Mutating a nanobody against a Vibrio DUF5991 protein

The target, a DUF5991 domain-containing protein from Vibrio: MNWILGILLSASFASSASVSNEWDGTYGCELDMGKSNSGLNTWSEYELKIENNSCSLTILGFQTNENIMCQSQLVDGTLNILFASYADGSFKNLYGVQVYKVNENLVQLTKENNEILTEWKSLWPGEPVSRRHKCFDKS

The starting binder, a 113-residue nanobody: DVQLQASGGGSVQAGGSLRLSCVASQNVLSNNRAGWYRQVPGSQRERVALIRKDKTFYAGSVEGRFTISRDNAKNSIYLQMNNLKPEDSAVYYCRALDGNEYWGQGTQVTVSS

Computed backbone of the complex, before any changes:
């Protein structure tokens, strides 16, 4: 219910905004995903910038170059990175395809001790990458 | 506008060494993600090495042979390439990311048998 979520966000809004501010900063994640059929190393790298409840995510990799605007939302100790648009304000990629819906969960981050656990949602690149592993770290 | 200037390429026999340099016209390499990428004509660009903060990452094909380093005082990154193989022949590009993406113009490396 939006009112119940709104109340939690209003009471937890100060708490959630405070915790989201604790996540402010720049984070990086680098993946090595093996070889393509042509023998080239396949790879991805992510840069996530968080400021309050907003974020941006740059993805560069083998045959990938995306710039995503996002929102960050803290729920029960888990930071959710939610799709908002591409950097040009569109909801469709360069090929006219809507890959993500607005507010679709892209990736989740959880702090454990001095480390960050990454749980891939819609951004999961597939095998051999684990859905849950240490990847993002603060710059 | 920010410019990255790559240099140090050339021709070398297999087993040889080269050192690539990339200098930035502004301070976009300090504390930012920066790296070396290579491309053979008709192929996709491949990441060779990356430096971010105090961490480095290498493509498996170059690990143990190549070393990326950074000199903040000179606004530069480097790639030391040892035990070069013909398969390392490519145009090598440097890149910096500080919210904006910057690419160097590339430098040719040719390794002969």
């Amino acid at each position: 219910m939006n009112w119940i979520l709104g109340i939690l966000l209003s009471a937890s809004f100060a708490s959630s905004a405070s915790v989201s501010n604790e996540w402010d900063g720049t984070y990086g994640c680098e993946l090595d995903m093996g070889k393509s059929n042509s023998g080239l190393n396949t790879w991805s790298e992510y840069e996530l910038k968080i400021e309050n409840n907003s974020c941006s995510l740059t993805i560069l990799g083998f045959q990938t170059n995306e710039n995503i605007m996002c929102q960050s939302q803290l729920v029960d100790g888990t930071l959710n990175i939610l799709f908002a648009s591409y950097a040009d304000g569109s909801f469709k990629n360069l090929y006219g395809v809507q890959v993500y819906k607005v507010n679709e969960n892209l990736v989740q981050l959880t702090k454990e001790n001095n480390e960050i656990l990454t749980e891939w949602k819609s951004l999961w690149p597939g095998e051999p990458v684990s859905r849950r592993h240490k990847c993002f770290d603060k710059s | 506008d920010v410019q990255l200037q790559a240099s140090g390429g050339g021709s070398v026999q297999a087993g040889g060494s080269l050192r690539l340099s990339c200098v930035a016209s502004q301070n976009v390499l300090s504390n930012n993600r920066a790296g070396w990428y290579r491309q053979v004509p008709g192929s996709q660009r491949e990441r060779v090495a990356l430096i971010r903060k105090d961490k480095t990452f290498y493509a498996g094909s170059v690990e143990g042979r190549f070393t990326i380093s950074r000199d903040n005082a000179k606004n530069s990154i480097y790639l030391q390439m040892n035990n070069l193989k013909p398969e390392d022949s490519a145009v090598y590009y440097c890149r910096a990311l500080d919210g904006n993406e910057y690419w160097g113009q590339g430098t040719q490396v040719t390794v002969s048998s």

The site spanned several target strands and nearby loops. The target's acidic Glu30, Glu45 and Asp137 formed salt bridges with the binder's Arg33 in CDR1, Arg47 in the framework, Arg52 and Lys55 in CDR2, and Arg95 in CDR3. The framework also lay against the target's Trp43, Leu60 and Phe62.

Numbering is sequential along each chain and follows no antibody scheme. All structures and outcomes here were computed, so experiments might tell a different story.

The first variant carried L97S, replacing a CDR3 leucine that rested against the target's Glu47. Compared with the starting design, it was predicted to bind tighter, and it became the running best. Ser97 made no lasting contact, but the binder's Arg45 gained a backbone hydrogen bond to target Trp43, and its Arg47 settled against target Glu45. Removing a greasy group from beside a carboxylate may have let the framework sit better.

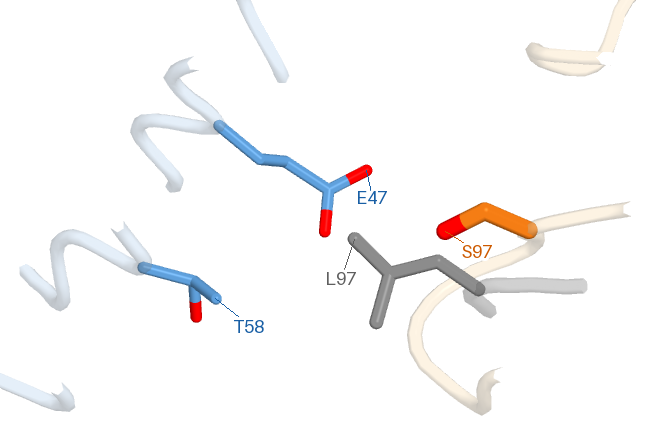
L97S near target Glu47 and Thr58, with the old side chain gray, the new one orange and target residues blue. In every panel, a dashed line is a polar contact in that particular model; the text counts only contacts that most of the models share.

L29F changed a CDR1 leucine that had no steady contact with the target. According to the prediction, it made the binder about as good at holding the target as before, and it was not kept. Phe29 was also out of contact, which probably explains the tie, although the binder's Arg45 lost its backbone hydrogen bond.

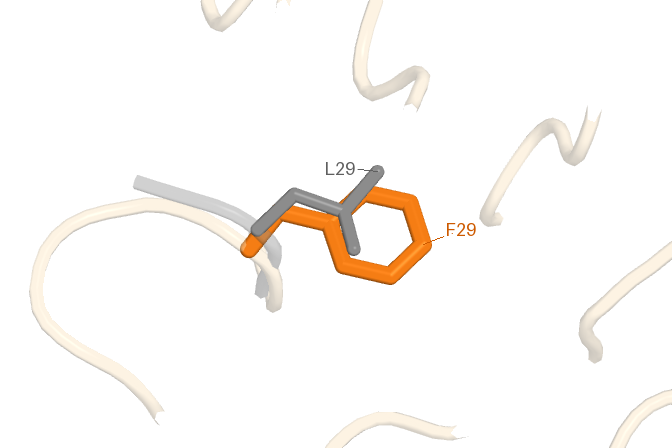
L29F, with no target residue near enough to draw.

R33T, R52G, K55Y and A59S came together. Arg33 had paired with target Glu30 and Glu45, Arg52 with target Glu30 and Asp137, and Lys55 with that same aspartate, while Ala59 touched target Asn41. The set appeared to impair predicted binding severely. The variant could not be placed reliably on the target, plausibly because so much positive charge had been withdrawn from an acidic surface.

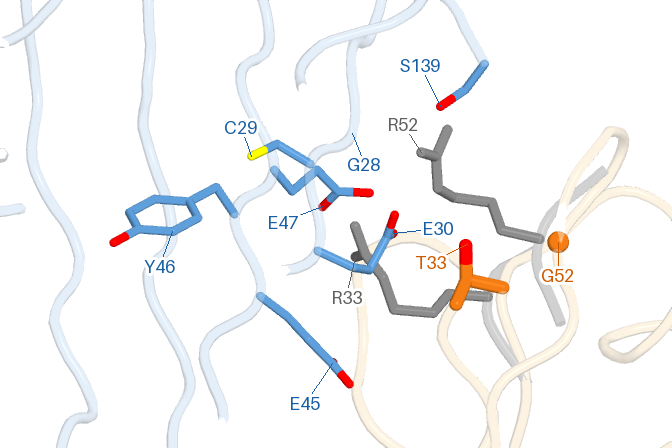
R33T and R52G laid onto the earlier pose, near target Gly28, Glu30 and Glu45.

L50Y, R52E, K53Q and K55R all fell in CDR2. Leu50 had leaned on target Glu30 and Glu45, Lys53 had hydrogen-bonded to the backbone of target Lys138, and Arg52 and Lys55 had supplied salt bridges. In predicted binding, the advantage went to the running best by a wide margin. No dependable arrangement emerged. A glutamate at binder position 52 would likely repel the target's acids, though it was not tested alone.

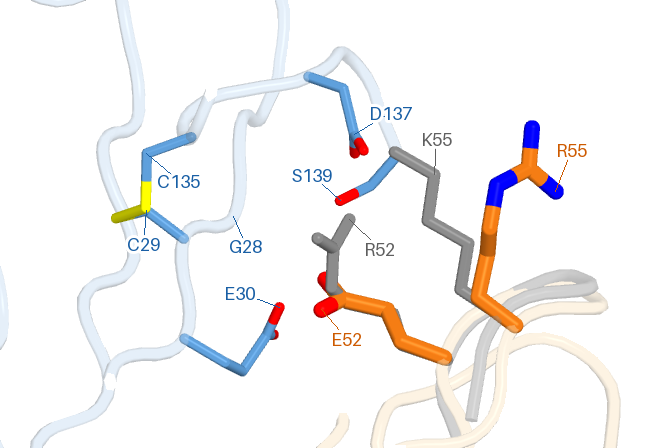
R52E and K55R laid onto the earlier pose, near target Glu30 and Asp137.

The next variant combined L50G, K53N, T56I and F57Y. Leu50 and Phe57 had both touched target Glu30, Leu50 also reaching Glu45. Lys53 had met target Lys138 and Ser139, and Thr56 had no regular partner. Built from the running best, this was by far the stronger binder in the model, and all four mutations were carried forward with L97S.

Asn53 and Tyr57 kept their predecessors' contacts, while Gly50 and Ile56 made no steady ones. The binder's Lys55 switched from target Asp137 to Glu30, and its Arg33 now lay against Glu30 too. Removing the leucine may have given these charged side chains better access to the acids, but no single mutation can take the credit.

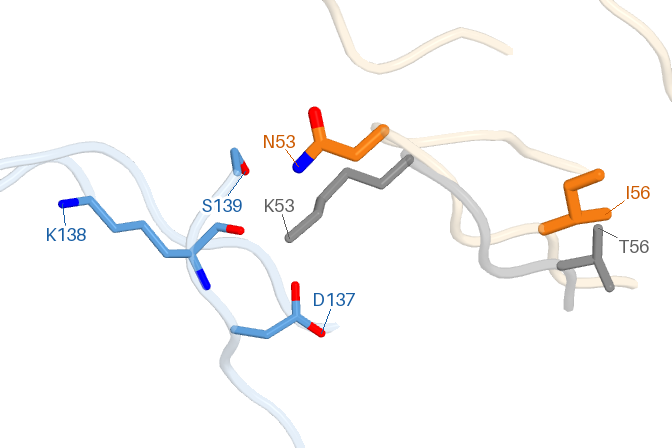
K53N and T56I with target Asp137, Lys138 and Ser139.

K55T replaced the lysine now paired with target Glu30. The calculations indicated that it strongly disfavored complex formation. Thr55 only grazed target Glu30 and Asp137, and the binder's Asn53 lost its hydrogen bond to the target backbone. A short, neutral side chain apparently could not supply the reach and charge needed here.

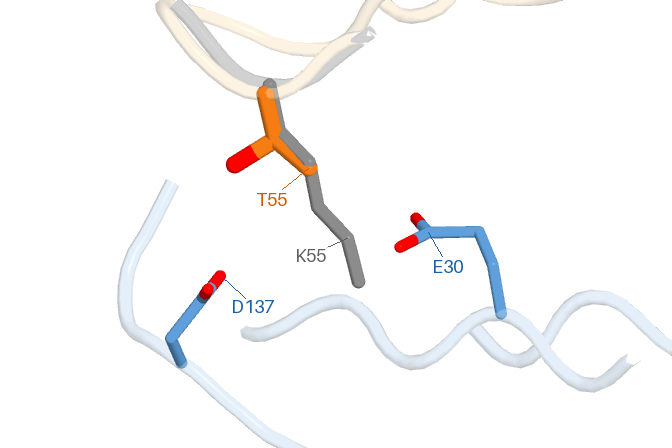
K55T with target Glu30 and Asp137.

R52G, K55N, D98F and E101Q spanned CDR2 and CDR3. Arg52 and Lys55 had shared target Glu30, Asp98 had brushed target Lys49, and Glu101 had no stable contact. Against the running best, the variant was predicted to bind far more weakly. Its position on the target was uncertain. Losing the CDR2 salt bridges seems a likelier cause than changing the peripheral CDR3 residues.

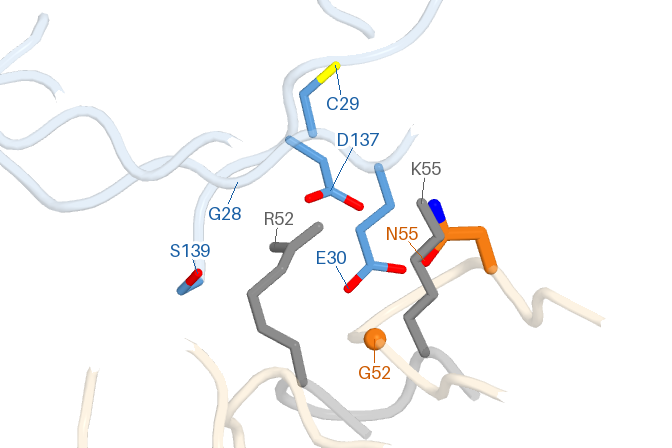
R52G and K55N with target Gly28, Glu30 and Asp137.

In the variant with R33L, R52T, Y57L and D98E, the first three mutations replaced residues gathered around target Glu30, and the last lengthened the acid near target Lys49. The prediction made this binder much worse at holding the target. It found no convincing fit, perhaps because neither leucine nor threonine can offset a carboxylate's charge as arginine does.

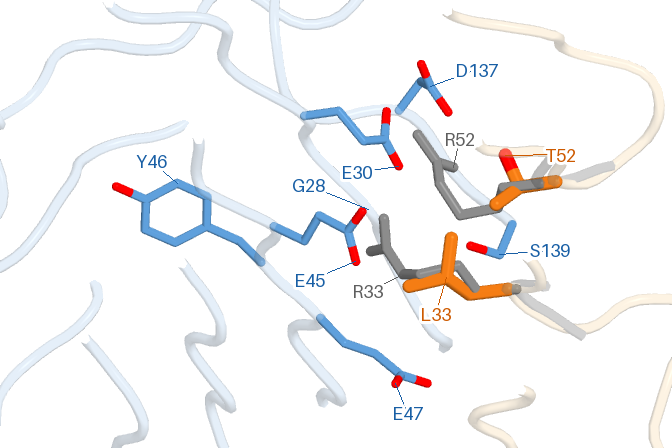
R52T and R33L laid onto the earlier pose, near target Glu30, Glu45 and Asp137.

G50L, N53K and Y57F restored three starting residues, alongside S97Q. Gly50 had been out of contact, Asn53 had met target Lys138 and Ser139, Tyr57 had rested on target Glu30, and Ser97 had skimmed target Glu47. The combination appeared to impair modelled binding greatly.

Leu50 again pressed on target Glu30 and Glu45, and Gln97 on target Glu47, while Lys53 and Phe57 kept the existing contacts. The binder's Arg33 lost its salt bridge to target Glu45, and its Lys55 swung back to target Asp137. This fits the idea that bulk beside the acids disturbs their charge pairing, without isolating a position.

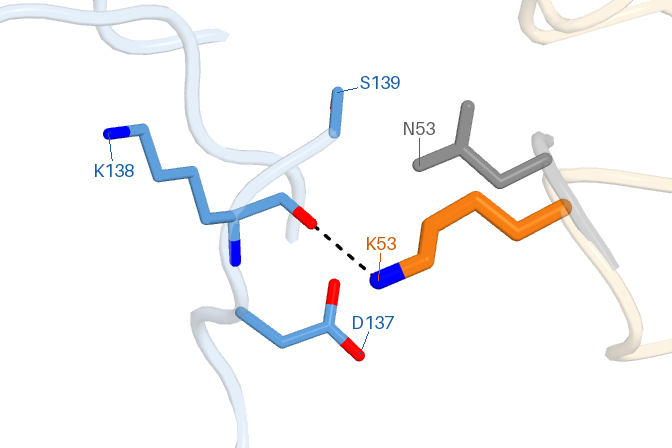
N53K with target Asp137, Lys138 and Ser139.

Next came L29F, I56A, Y57F and S97R. Leu29 and Ile56 had no steady partners, Tyr57 lay on target Glu30, and Ser97 just reached target Glu47. The computed comparison heavily favored the running best.

Phe29 and Ala56 stayed out of contact, and Phe57 still touched target Glu30. Arg97 reached target Leu60, and the binder's Gly60 gained a backbone hydrogen bond to target Asp32, but the framework contacts that had arrived with L97S disappeared. A large residue at position 97 may have shifted the binder, though the missing tyrosine hydroxyl could also have mattered.

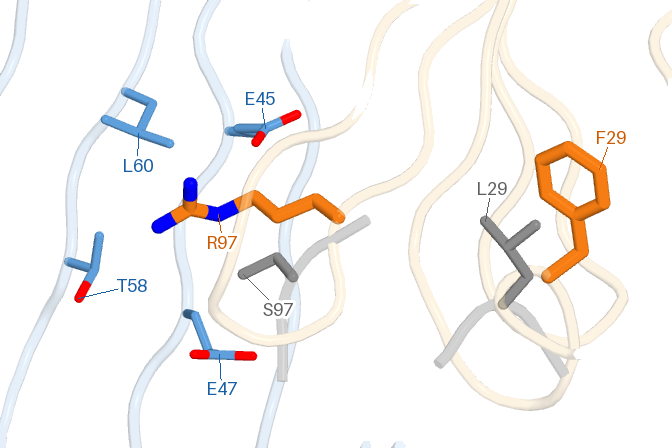
S97R and L29F with target Glu45, Glu47 and Leu60.

Another variant joined R33K, Y58A, R95K and D98L. Both arginines had formed salt bridges with target Glu45, while Tyr58 and Asp98 had lightly touched target Asp32 and Lys49, respectively. Made from the running best, it was predicted to be much the weaker binder. It had no well-defined placement even though the lysines preserved the charge, hinting that arginine's shape mattered, although the other mutations may have contributed.

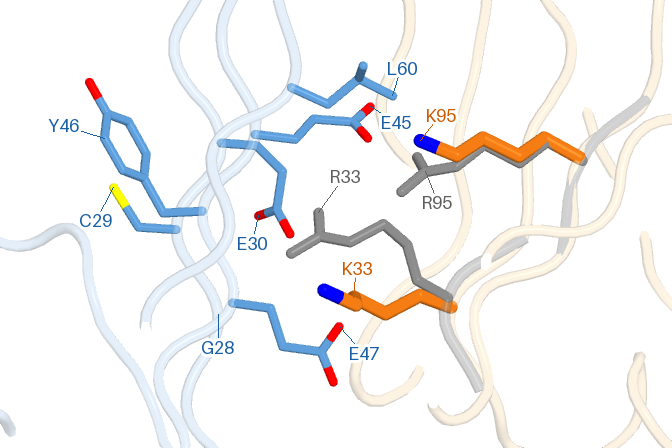
R33K and R95K laid onto the earlier pose, near target Glu30, Glu45 and Leu60.

R33K was also tried with N53Y, K55F and Y57F. Arg33, Lys55 and Tyr57 had all contacted target Glu30, and Asn53 had bonded to the backbone of target Lys138. The calculations indicated that these changes sharply disfavored the complex. No trustworthy contacts could be read from it. Losing the charge at position 55 was a plausible contributor, given K55T.

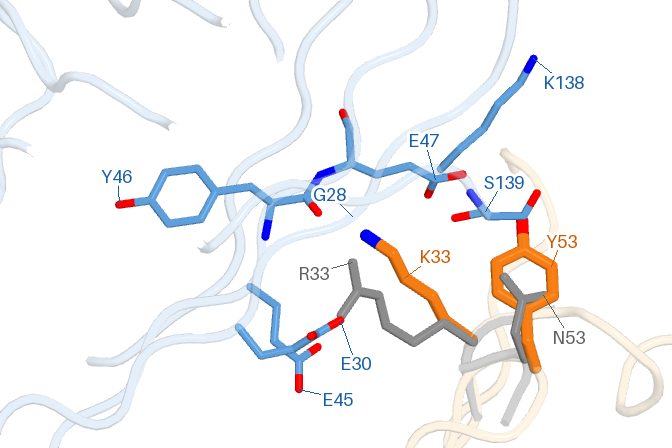
R33K and N53Y laid onto the earlier pose, near target Glu30, Glu45 and Lys138.

R52K, Y57F, Y58K and D98S followed. Arg52 had bridged target Glu30 and Asp137, Tyr57 had rested on that glutamate, and Tyr58 and Asp98 had made only glancing contacts. Beside the running best, this variant was expected to bind far less tightly. The model could not settle on an orientation, so contacts could not show which change was responsible.

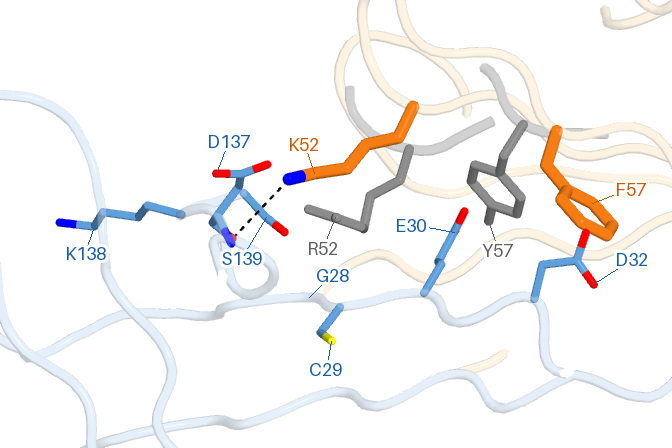
R52K and Y57F with target Glu30, Asp32 and Asp137.

R52K was then tested alone. Besides its salt bridges, Arg52 had hydrogen-bonded to target Ser139 and the backbone of target Gly28. According to the prediction, lysine made the binder far worse at holding the target. This one change was enough to leave the placement unreliable. Arginine's broad, flat guanidinium group can engage several partners at once, which lysine's compact amine probably could not match.

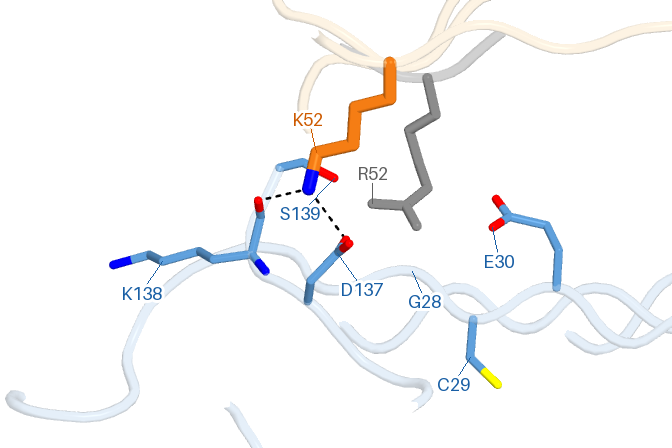
R52K with target Gly28, Glu30, Asp137 and Ser139.

R33N, R52Y, K55N and Y57H each replaced a residue in contact with target Glu30. Together they appeared to weaken computed binding drastically. No clear binding geometry remained, suggesting that hydrogen-bonding groups without a firm positive charge were insufficient for this patch.

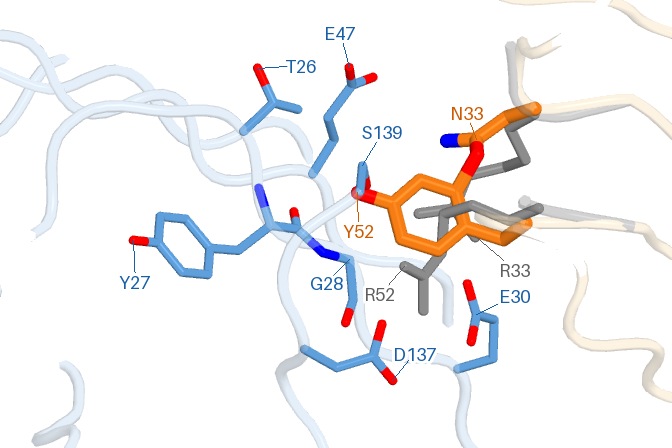
R52Y and R33N laid onto the earlier pose, near target Gly28, Glu30 and Asp137.

R95G removed a CDR3 side chain that had paired with target Glu45 and lain against target Leu60. The predicted advantage went to the running best, and it was large. The variant could not be positioned with any certainty. Arginine likely served twice here, offering charge to the acid and a contact surface to the leucine, and glycine may also have loosened the backbone.

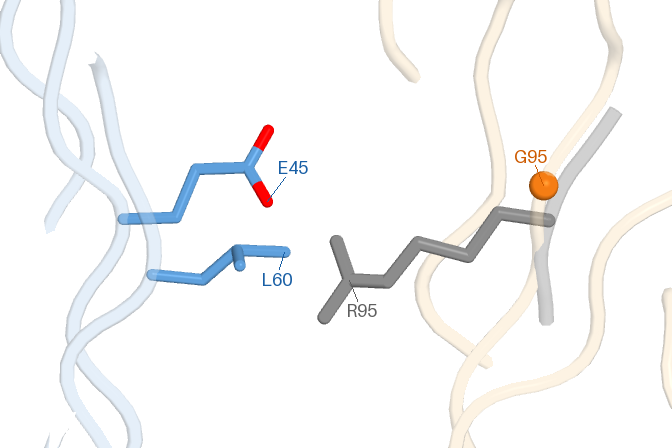
R95G with target Glu45 and Leu60.

R52H, N53H, K55V and R95W altered the CDR2 residues facing target Glu30 and Asp137 through Ser139, along with the CDR3 partner of target Glu45. Derived from the running best, the variant was a far weaker binder in the model. It lacked a credible placement, in keeping with the single mutations at binder positions 52, 55 and 95.

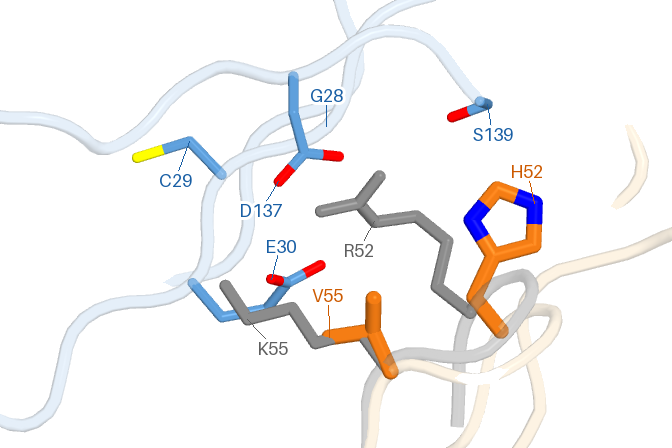
R52H and K55V laid onto the earlier pose, near target Glu30, Asp137 and Ser139.

A59R replaced a CDR2 alanine that had only brushed target Asp32 and Asn41. The calculations indicated that it strongly disfavored complex formation. Arg59 formed no salt bridge and merely grazed target Asn41. The binder's Arg52 and Tyr57 gained contacts, but its Arg45 and Glu46 lost their hydrogen bonds to target Trp43 and Asn41. The long side chain may have nudged the framework away.

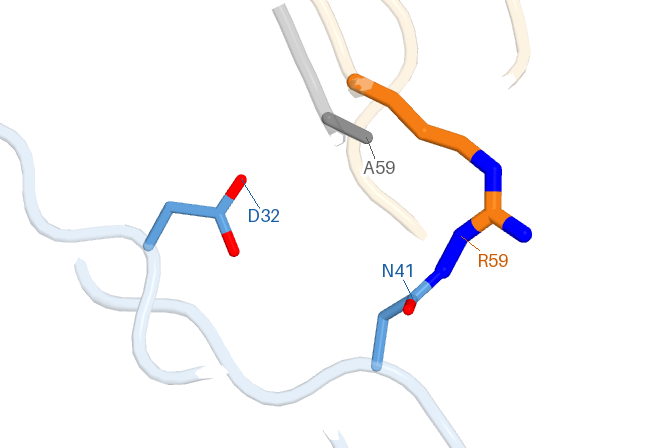
A59R with target Asp32 and Asn41.

The best design overall carried L50G, K53N, T56I, F57Y and L97S. It had a confidently modelled interface and was predicted to bind far better than the start.

Its sequence: DVQLQASGGGSVQAGGSLRLSCVASQNVLSNNRAGWYRQVPGSQRERVAGIRNDKIYYAGSVEGRFTISRDNAKNSIYLQMNNLKPEDSAVYYCRASDGNEYWGQGTQVTVSS

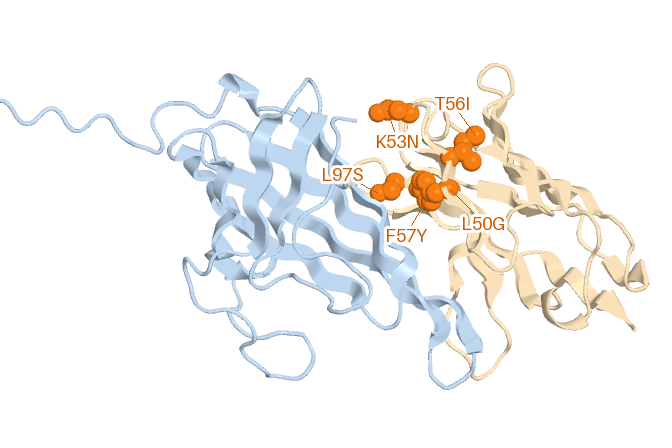
The final complex, with the target pale blue, the binder pale orange and side chains that differ from the start as orange spheres.

Against this target, the predictions favor precisely placed positive charges facing its Glu30, Glu45 and Asp137. Single mutations supported the binder's Arg52, where even lysine failed, along with Lys55 and Arg95. Arg33 looked central too, but was only ever changed in combination. The framework's Tyr37, Gln44 through Arg47, and Ser61 completed the interface and were never mutated.

Around those charges, the predictions favor small side chains: serine over leucine at binder position 97, alanine over arginine at 59, and glycine at 50 as part of a set with Asn53, Ile56 and Tyr57. They argue against shortening or neutralizing the salt-bridging residues, crowding the target's acids, and adding a bulky positive residue where it finds no partner.